Student: What surface does this nanobody cover on its target, a DUF1801 domain-containing protein from Flavobacteriales?

The target is: MHILHELILKIMPDAQLWFLDGKNNEGKIISNPNIGYGLLNLHYTGGKTKAFYQIGMSANTGGISLYIMGIKDKAYLAQTFARQLGKANVSGYCIHFKSLKDLNMTVLEEIIRFGSGPK

The starting binder is: QVKLEESGGGLVQAGGSLRLSCAASERTLAHKPMAWFRQAPGAEREFVAVIQWYDDNTYYADSVKGRFTISRDNAKVTVYLQMNNLKREDTAVYFCAVARFGFFLDDEDEYEYWGQGTQVTVSS

Folding the sequences together gives this model.
């Protein structure tokens, strides 16, 4: 977590930080805590939007999840990076892995740079 | 096209149990959160339970916590809802749903695929 946090900050030094405790508006836990970086708008049917982060991460019992938000093509991460990334599961906007030691760090850095820009 | 097929609904006496199943048509849905929502007559659809795909963490509405258990079988791309100690208030159409992301999982706007629903009726 600390190494990944520092890598993201190196790439996104001016990014807005998010510290989400996983609670909904009623104070109920609905997700793991997560740390976010940057700002974008998520768009929903009916014109509804939500402000959210560009890149996020969380730790869980299964490992670490890295979230790349705002991708237009749901297949892009898997098609572009998954075969070169190492031991990870890639699902649209989520990259899940047990340890940074299982990953190609050059590819991971490329993913973070992609996530920090326009998508 | 993605299809979600619920089964296992029916009529049951209060205090009884039912097990709902929802099979997904696409293998890629094994890597997305899956949830149950329900809608009683004349009410808005409400969140019941959700299960994450990468760590099997589960989250429940307060009204069902301790009585309902969500689980999944990734090989079959199927989510289950074990409903125990059923109450009259649990009478509803139950919908299976699949989320876009792993966030805001109690908000129905986060769900991009929906089943047709299965009726659960709890008699007194």
């Amino acid at each position: 977590m600390h190494i990944l946090h520092e890598l993201i900050l190196k790439i996104m030094p001016d990014a807005q930080l998010w510290f989400l405790d996983g609670k909904n508006n009623e104070g109920k836990i609905i997700s793991n805590p997560n740390i976010g970086y940057g700002l974008l708008n998520l768009h929903y049917t009916g014109g509804k939007t939500k402000a959210f982060y560009q890149i996020g991460m969380s730790a869980n019992t299964g490992g670490i999840s890295l979230y790349i938000m705002g991708i237009k093509d749901k297949a892009y991460l898997a098609q572009t990076f998954a075969r070169q990334l190492g031991k990870a599961n890639v699902s649209g906007y989520c990259i899940h892995f047990k340890s940074l030691k299982d990953l190609n760090m050059t590819v991971l850095e490329e993913i973070i740079r992609f996530g920090s820009g326009p998508k | 096209q993605v299809k979600l097929e619920e089964s296992g609904g029916g009529l049951v006496q209060a205090g009884g149990s039912l097990r709902l199943s929802c099979a997904a048509s696409e293998r890629t849905l094994a890597h997305k959160p899956m949830a149950w929502f329900r809608q009683a007559p004349g009410a808005e659809r409400e969140f019941v339970a959700v299960i994450q795909w990468y760590d099997d963490n589960t989250y429940y509405a307060d009204s069902v916590k301790g009585r309902f258990t969500i689980s999944r079988d990734n090989a079959k791309v199927t989510v289950y809802l074990q409903m125990n100690n059923l109450k009259r208030e649990d009478t509803a159409v139950y919908f299976c749903a699949v989320a876009r992301f792993g966030f805001f999982l109690d908000d129905e706007d986060e769900y991009e695929y929906w089943g047709q629903g299965t009726q659960v009726t709890v008699s007194s």

Tutor: It covers several strands and neighbouring loops. Binder F101 and F103, in CDR3, rest on a hydrophobic patch around target M69, while acidic residues pair with target K28, K48, K50 and K74. Numbering runs sequentially along each chain. All structures and binding effects here are computed, not measured. Each mutant is compared with the parent, the best design so far.

Student: What do the CDR3 swaps R100N and D109T do?

Tutor: By the model, this mutant is far less likely to bind. In the parent, R100 hydrogen-bonds to the target's H43 backbone and leans on its Y44, while D109 pairs with target K48. No reliable pose emerges, and neither swap can be blamed alone.

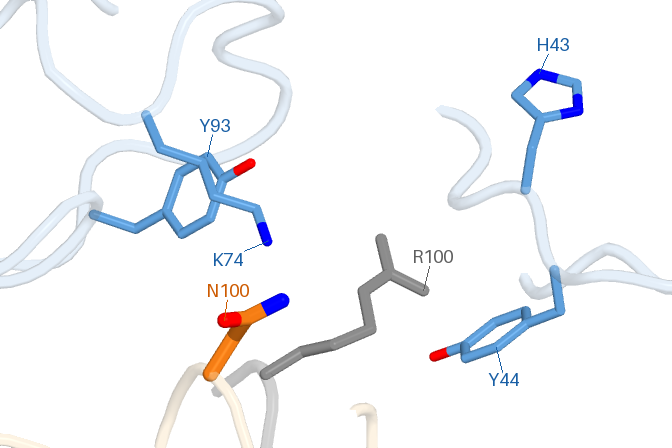
R100N is overlaid on the parent's pose, old side chain gray and new orange, with target H43, Y44, K74 and Y93 blue. Throughout, dashed lines are the polar contacts of just the one model drawn; the text goes by what most predictions agree on, which may be fewer bonds.

Student: And N57K, in CDR2?

Tutor: The model finds it more likely to bind, so it becomes the parent. Lysine keeps asparagine's hydrogen bond to target N32, and binder D107 loses its salt bridge to target K50. These contacts don't explain the gain.

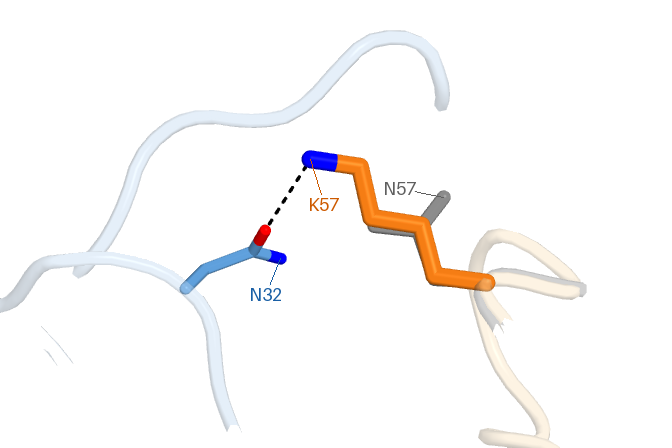
N57K is shown beside target N32.

Student: What about F101Y?

Tutor: Predicted binding is about the same, so the parent stays. Tyrosine keeps target L42, M69 and Y93, reaches Y44 and adds a backbone hydrogen bond to Y93. Binder R100 and E110 lose their bonds to target H43 and K50, perhaps cancelling the benefit.

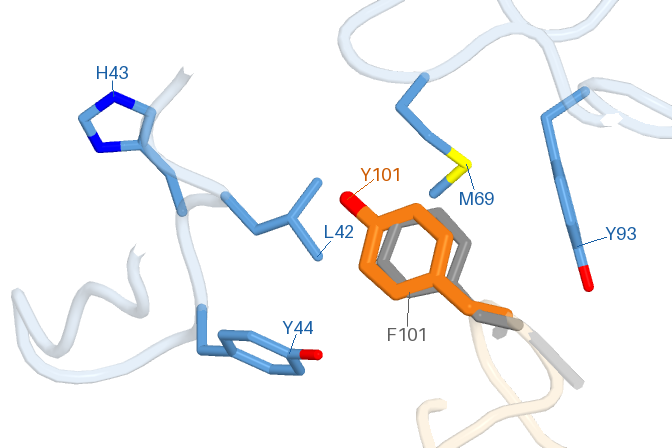
F101Y is shown among target L42, H43, Y44, M69 and Y93.

Student: How does E110L, in CDR3, fare?

Tutor: It is less likely to bind, by the model. Leucine still lies against target Y44 but cannot hydrogen-bond to it or pair with target K50, suggesting that the carboxylate matters.

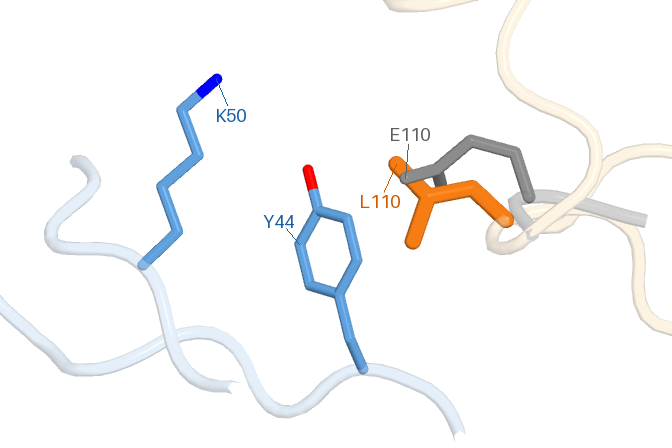
E110L appears with target Y44 and K50.

Student: Suppose CDR3 takes R100F, F104W and L105V?

Tutor: Binding becomes far less likely in the model, with no dependable pose. The swaps remove arginine's hydrogen-bonding group, enlarge the ring lying on target K50 and F52, and shorten a side chain grazing target I30. Their effects can't be separated.

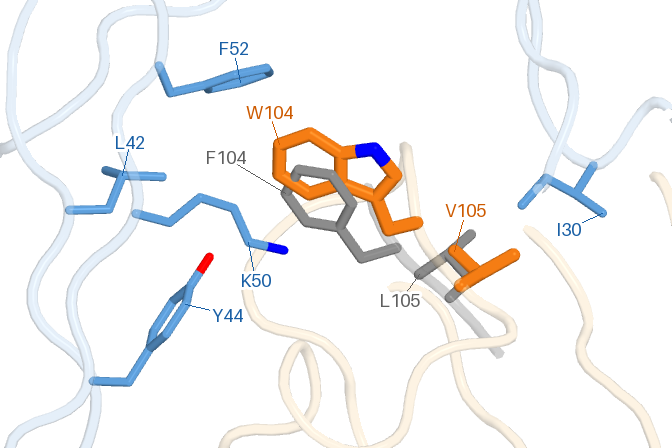
F104W and L105V appear with target I30, L42, Y44, K50 and F52.

Student: And F101Y with F104L?

Tutor: That mutant is predicted less likely to bind. Y101 bonds to the target's H43 backbone in place of binder R100, while L104 keeps target K50 but loses F52. Since F101Y alone is neutral, F104L probably hurts in this setting.

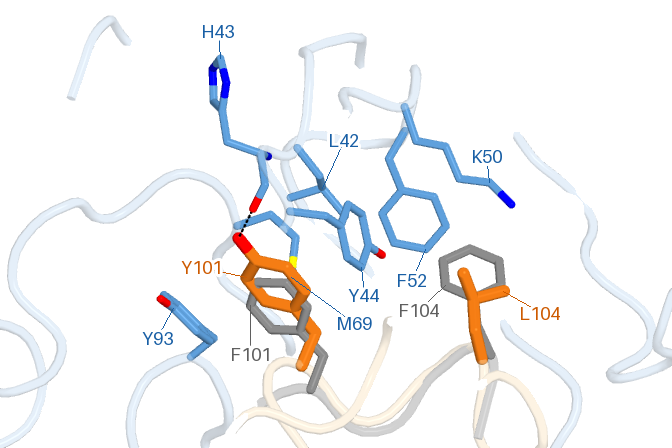
F101Y and F104L are drawn with target residues including H43, Y44, K50 and F52.

Student: What happens with D106K, in CDR3?

Tutor: The model rates it far less likely to bind and cannot place it reliably. The parent's aspartate hydrogen-bonds to target N24 and nestles against I30. A long, positive side chain plausibly fits that loop poorly.

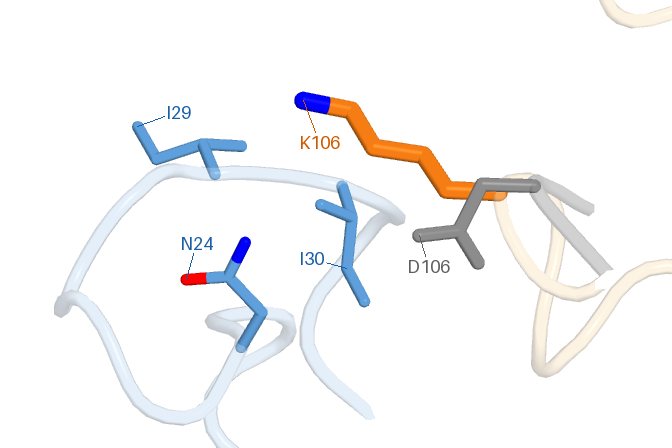
D106K is drawn with target N24, I29 and I30.

Student: What about K32E, in CDR1, with F103L?

Tutor: By the model it is about as likely to bind, and the parent stays. K32 only brushes target S91, whereas E32 hydrogen-bonds to the target's G92 backbone. L103 keeps target F52, Y67 and M69 but loses Y53 and Y93. A gain and a loss may offset each other.

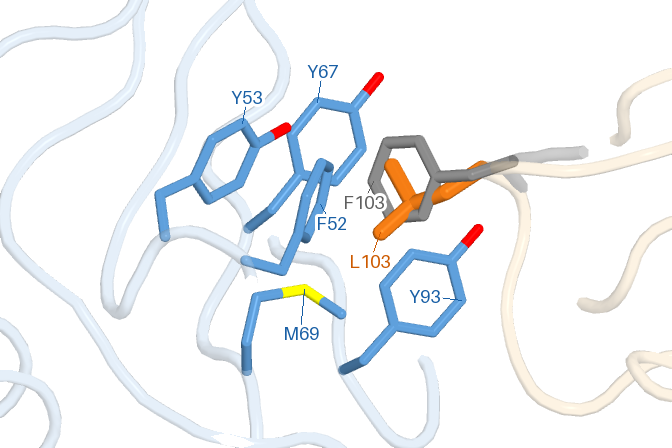
F103L is shown with target F52, Y53, Y67, M69 and Y93.

Student: How about Y59I in CDR2, with F101H and L105F?

Tutor: This mutant is less likely to bind, by the model. I59 keeps target I29 and I30 but loses S31, which binder F105 now reaches. H101 loses target L42, and binder K57 its bond to target N32. A looser hold by CDR2 may contribute.

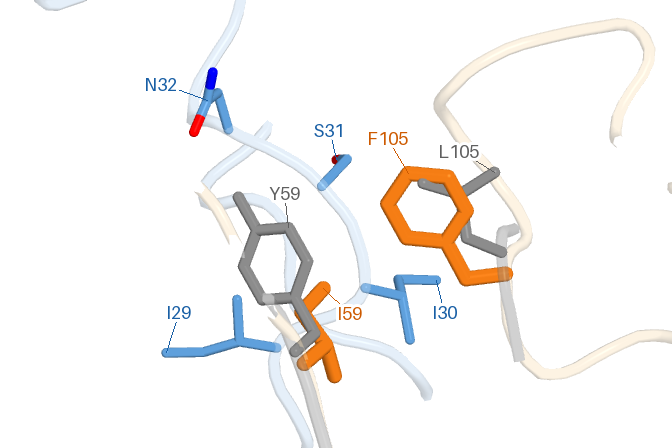
Y59I and L105F are shown along target I29, I30, S31 and N32.

Student: And Y59H, D106E and Y113E?

Tutor: Together they make binding far less likely in the model. H59 trades contact with target S31 for a bond to the I29 backbone, and E113, in CDR3, loses tyrosine's slight touch on target K74. E106 keeps aspartate's contacts and adds a salt bridge to target K28, so the contacts hardly explain so large a drop.

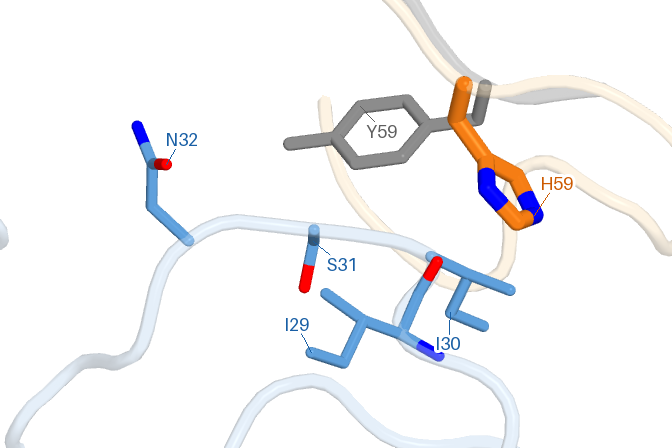
Y59H is shown with target I29, I30, S31 and N32.

Student: What does Y59H do alone?

Tutor: The model finds it less likely to bind. Histidine bonds to the backbone of target I29 and I30 but loses S31, so tyrosine's larger ring may cover this loop better. The milder drop suggests that D106E, Y113E or both add harm in the previous mutant.

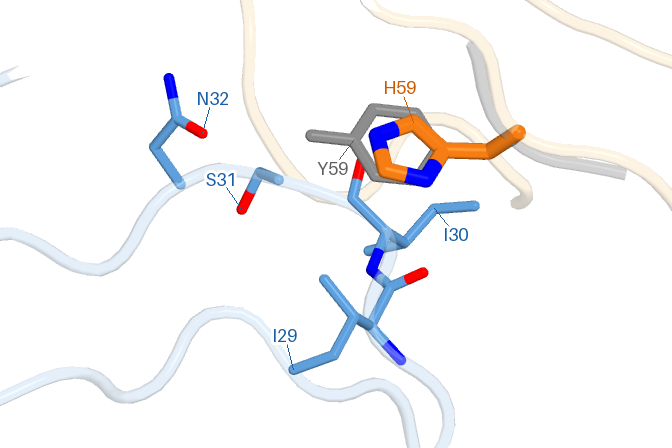
Y59H appears beside target I29, I30, S31 and N32.

Student: And H31T, in CDR1, with L105N?

Tutor: Binding is predicted to be less likely. T31 keeps the backbone bond to target S91 and adds side-chain contacts there, while N105, like leucine, only grazes target I30. The cost may lie in CDR2, where binder Y54 changes hydrogen-bond partners and D55 loses target N32 and N60.

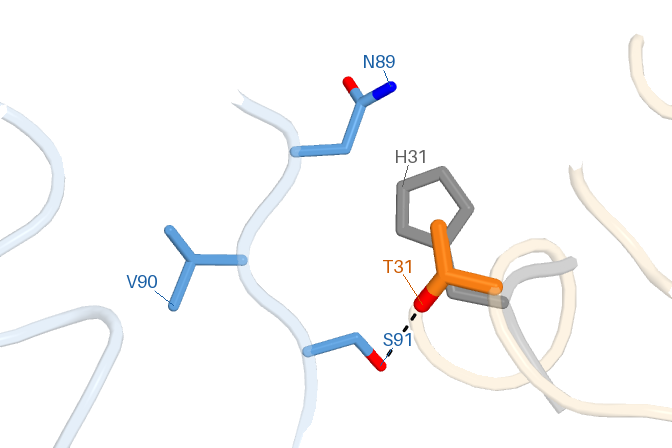
H31T is drawn with target N89, V90 and S91.

Student: What comes of K32V, F101N and Y113A?

Tutor: The modelled chance of binding hardly changes, so the parent stays. V32 and A113 give up faint contacts with target S91 and K74. N101 keeps target M69 but loses L42 and Y93, so a ring at 101 seems dispensable here.

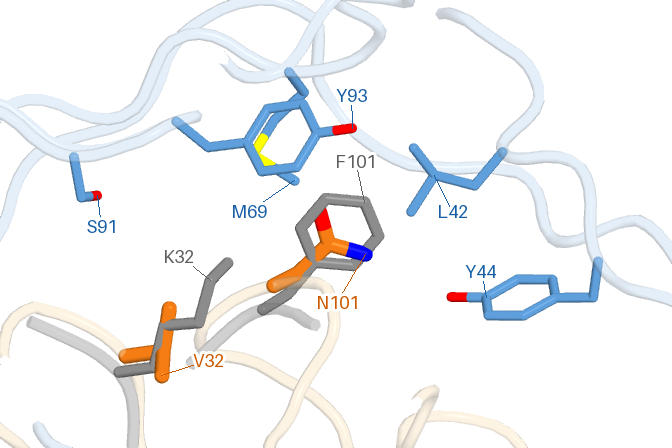
F101N and K32V appear with target L42, Y44, M69, S91 and Y93.

Student: Suppose CDR2 takes Y54T and Y59V, alongside R100S?

Tutor: By the model, that is far less likely to bind, with no trustworthy pose. Three large side chains shrink: Y54 at target N60, Y67 and H96, Y59 along target I29 to S31, and R100 at target H43 and Y44. Any of them could be responsible.

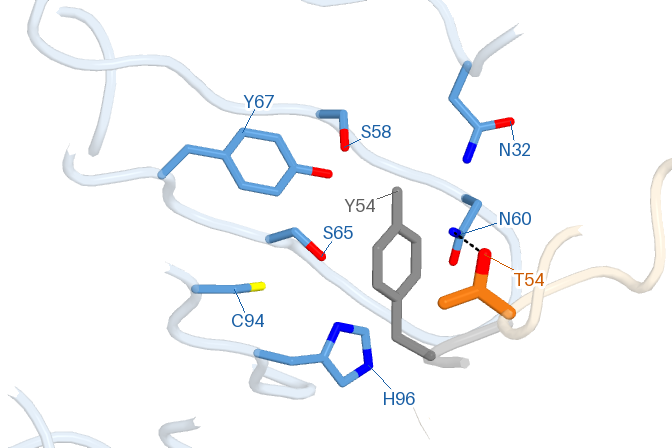
Y54T is shown with target residues including N60, S65, Y67 and H96.

Student: What about H31K, F101Y and L105S?

Tutor: This mutant is more likely to bind, by the model, and becomes the parent. K31 keeps the backbone bond to target S91 and also rests against it. Y101 adds target H43 and Y44 and bonds to the H43 backbone, while S105 still just skims target I30. As F101Y alone is neutral, the gain probably needs at least one accompanying swap.

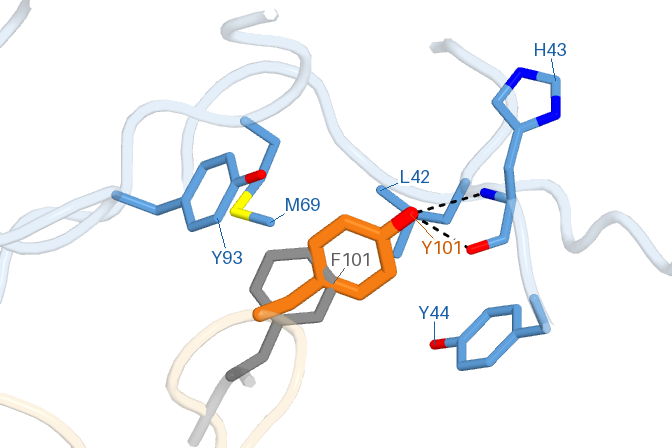
F101Y is drawn among target L42, H43, Y44, M69 and Y93.

Student: And K31H, Y54W and F103V?

Tutor: The model makes binding far less likely and finds no settled pose. Histidine returns beside target S91, a bulkier ring replaces the tyrosine bonded to target S65, and valine replaces the ring on target L42, F52 and M69. Crowding or lost packing could explain it, but no swap is isolated.

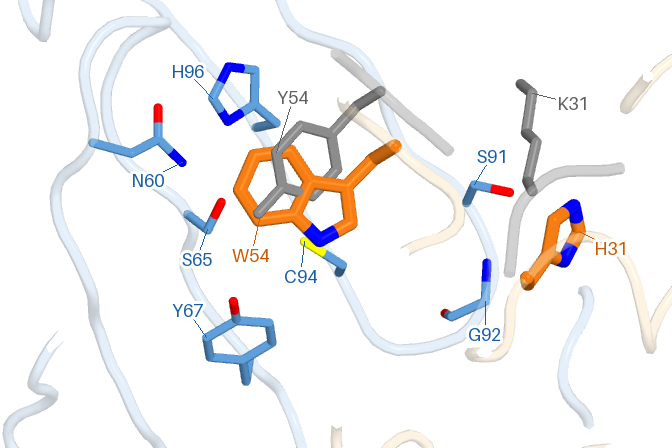
Y54W and K31H appear with target residues including S65, Y67, S91 and H96.

Student: How do K32E and F104L fare?

Tutor: The mutant is predicted more likely to bind and becomes the parent. E32 removes a positive charge near target K74 and bonds to the target's G92 backbone. F104 now lies on target I30 and S31 rather than K50 and F52, and leucine keeps S31. That shift may be why F104L is tolerated here, though neither swap earns sole credit.

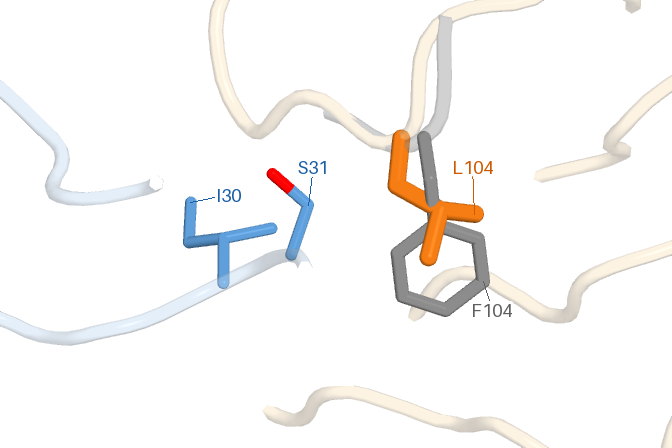
F104L is shown beside target I30 and S31.

Student: Which design is best overall?

Tutor: That last mutant, carrying H31K, K32E, N57K, F101Y, F104L and L105S. By the model it is far more likely to bind than the start, and its interface is confidently predicted.

Its sequence is: QVKLEESGGGLVQAGGSLRLSCAASERTLAKEPMAWFRQAPGAEREFVAVIQWYDDKTYYADSVKGRFTISRDNAKVTVYLQMNNLKREDTAVYFCAVARYGFLSDDEDEYEYWGQGTQVTVSS

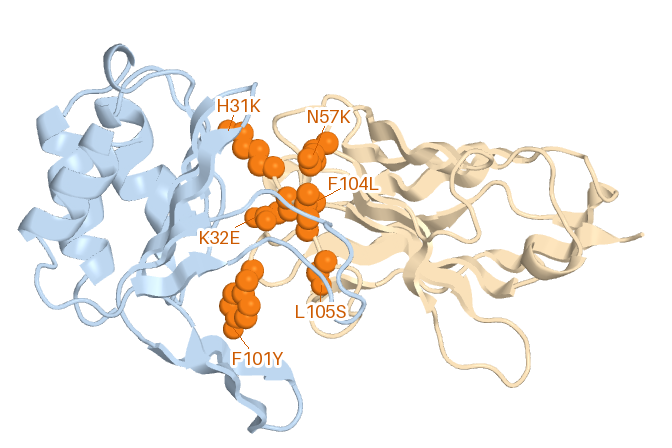
The final complex shows the target pale blue and the binder pale orange, with side chains changed from the start as orange spheres.

Student: So what does this target want from a binder?

Tutor: The predictions favor aromatic contacts bordered by charged ones. Binder Y101 and F103 cover the patch around target L42 and M69, though both positions tolerate smaller residues in some combinations. Binder W53 and Y54 lie by target C94 and H96, and binder Y59 on target I29 and I30. Lysine is preferred over asparagine at binder 57.

They also favor acids facing this lysine-rich surface: binder D109, E110 and E112 pair with target K48, K50 and K74, while binder E32 and D106 hydrogen-bond to target G92 and N24. They argue against lysine at 106, leucine at 110 and smaller side chains at 59. Every mutant replacing binder R100 or Y54 fares far worse in the model, always alongside other swaps, so keeping both is the cautious choice.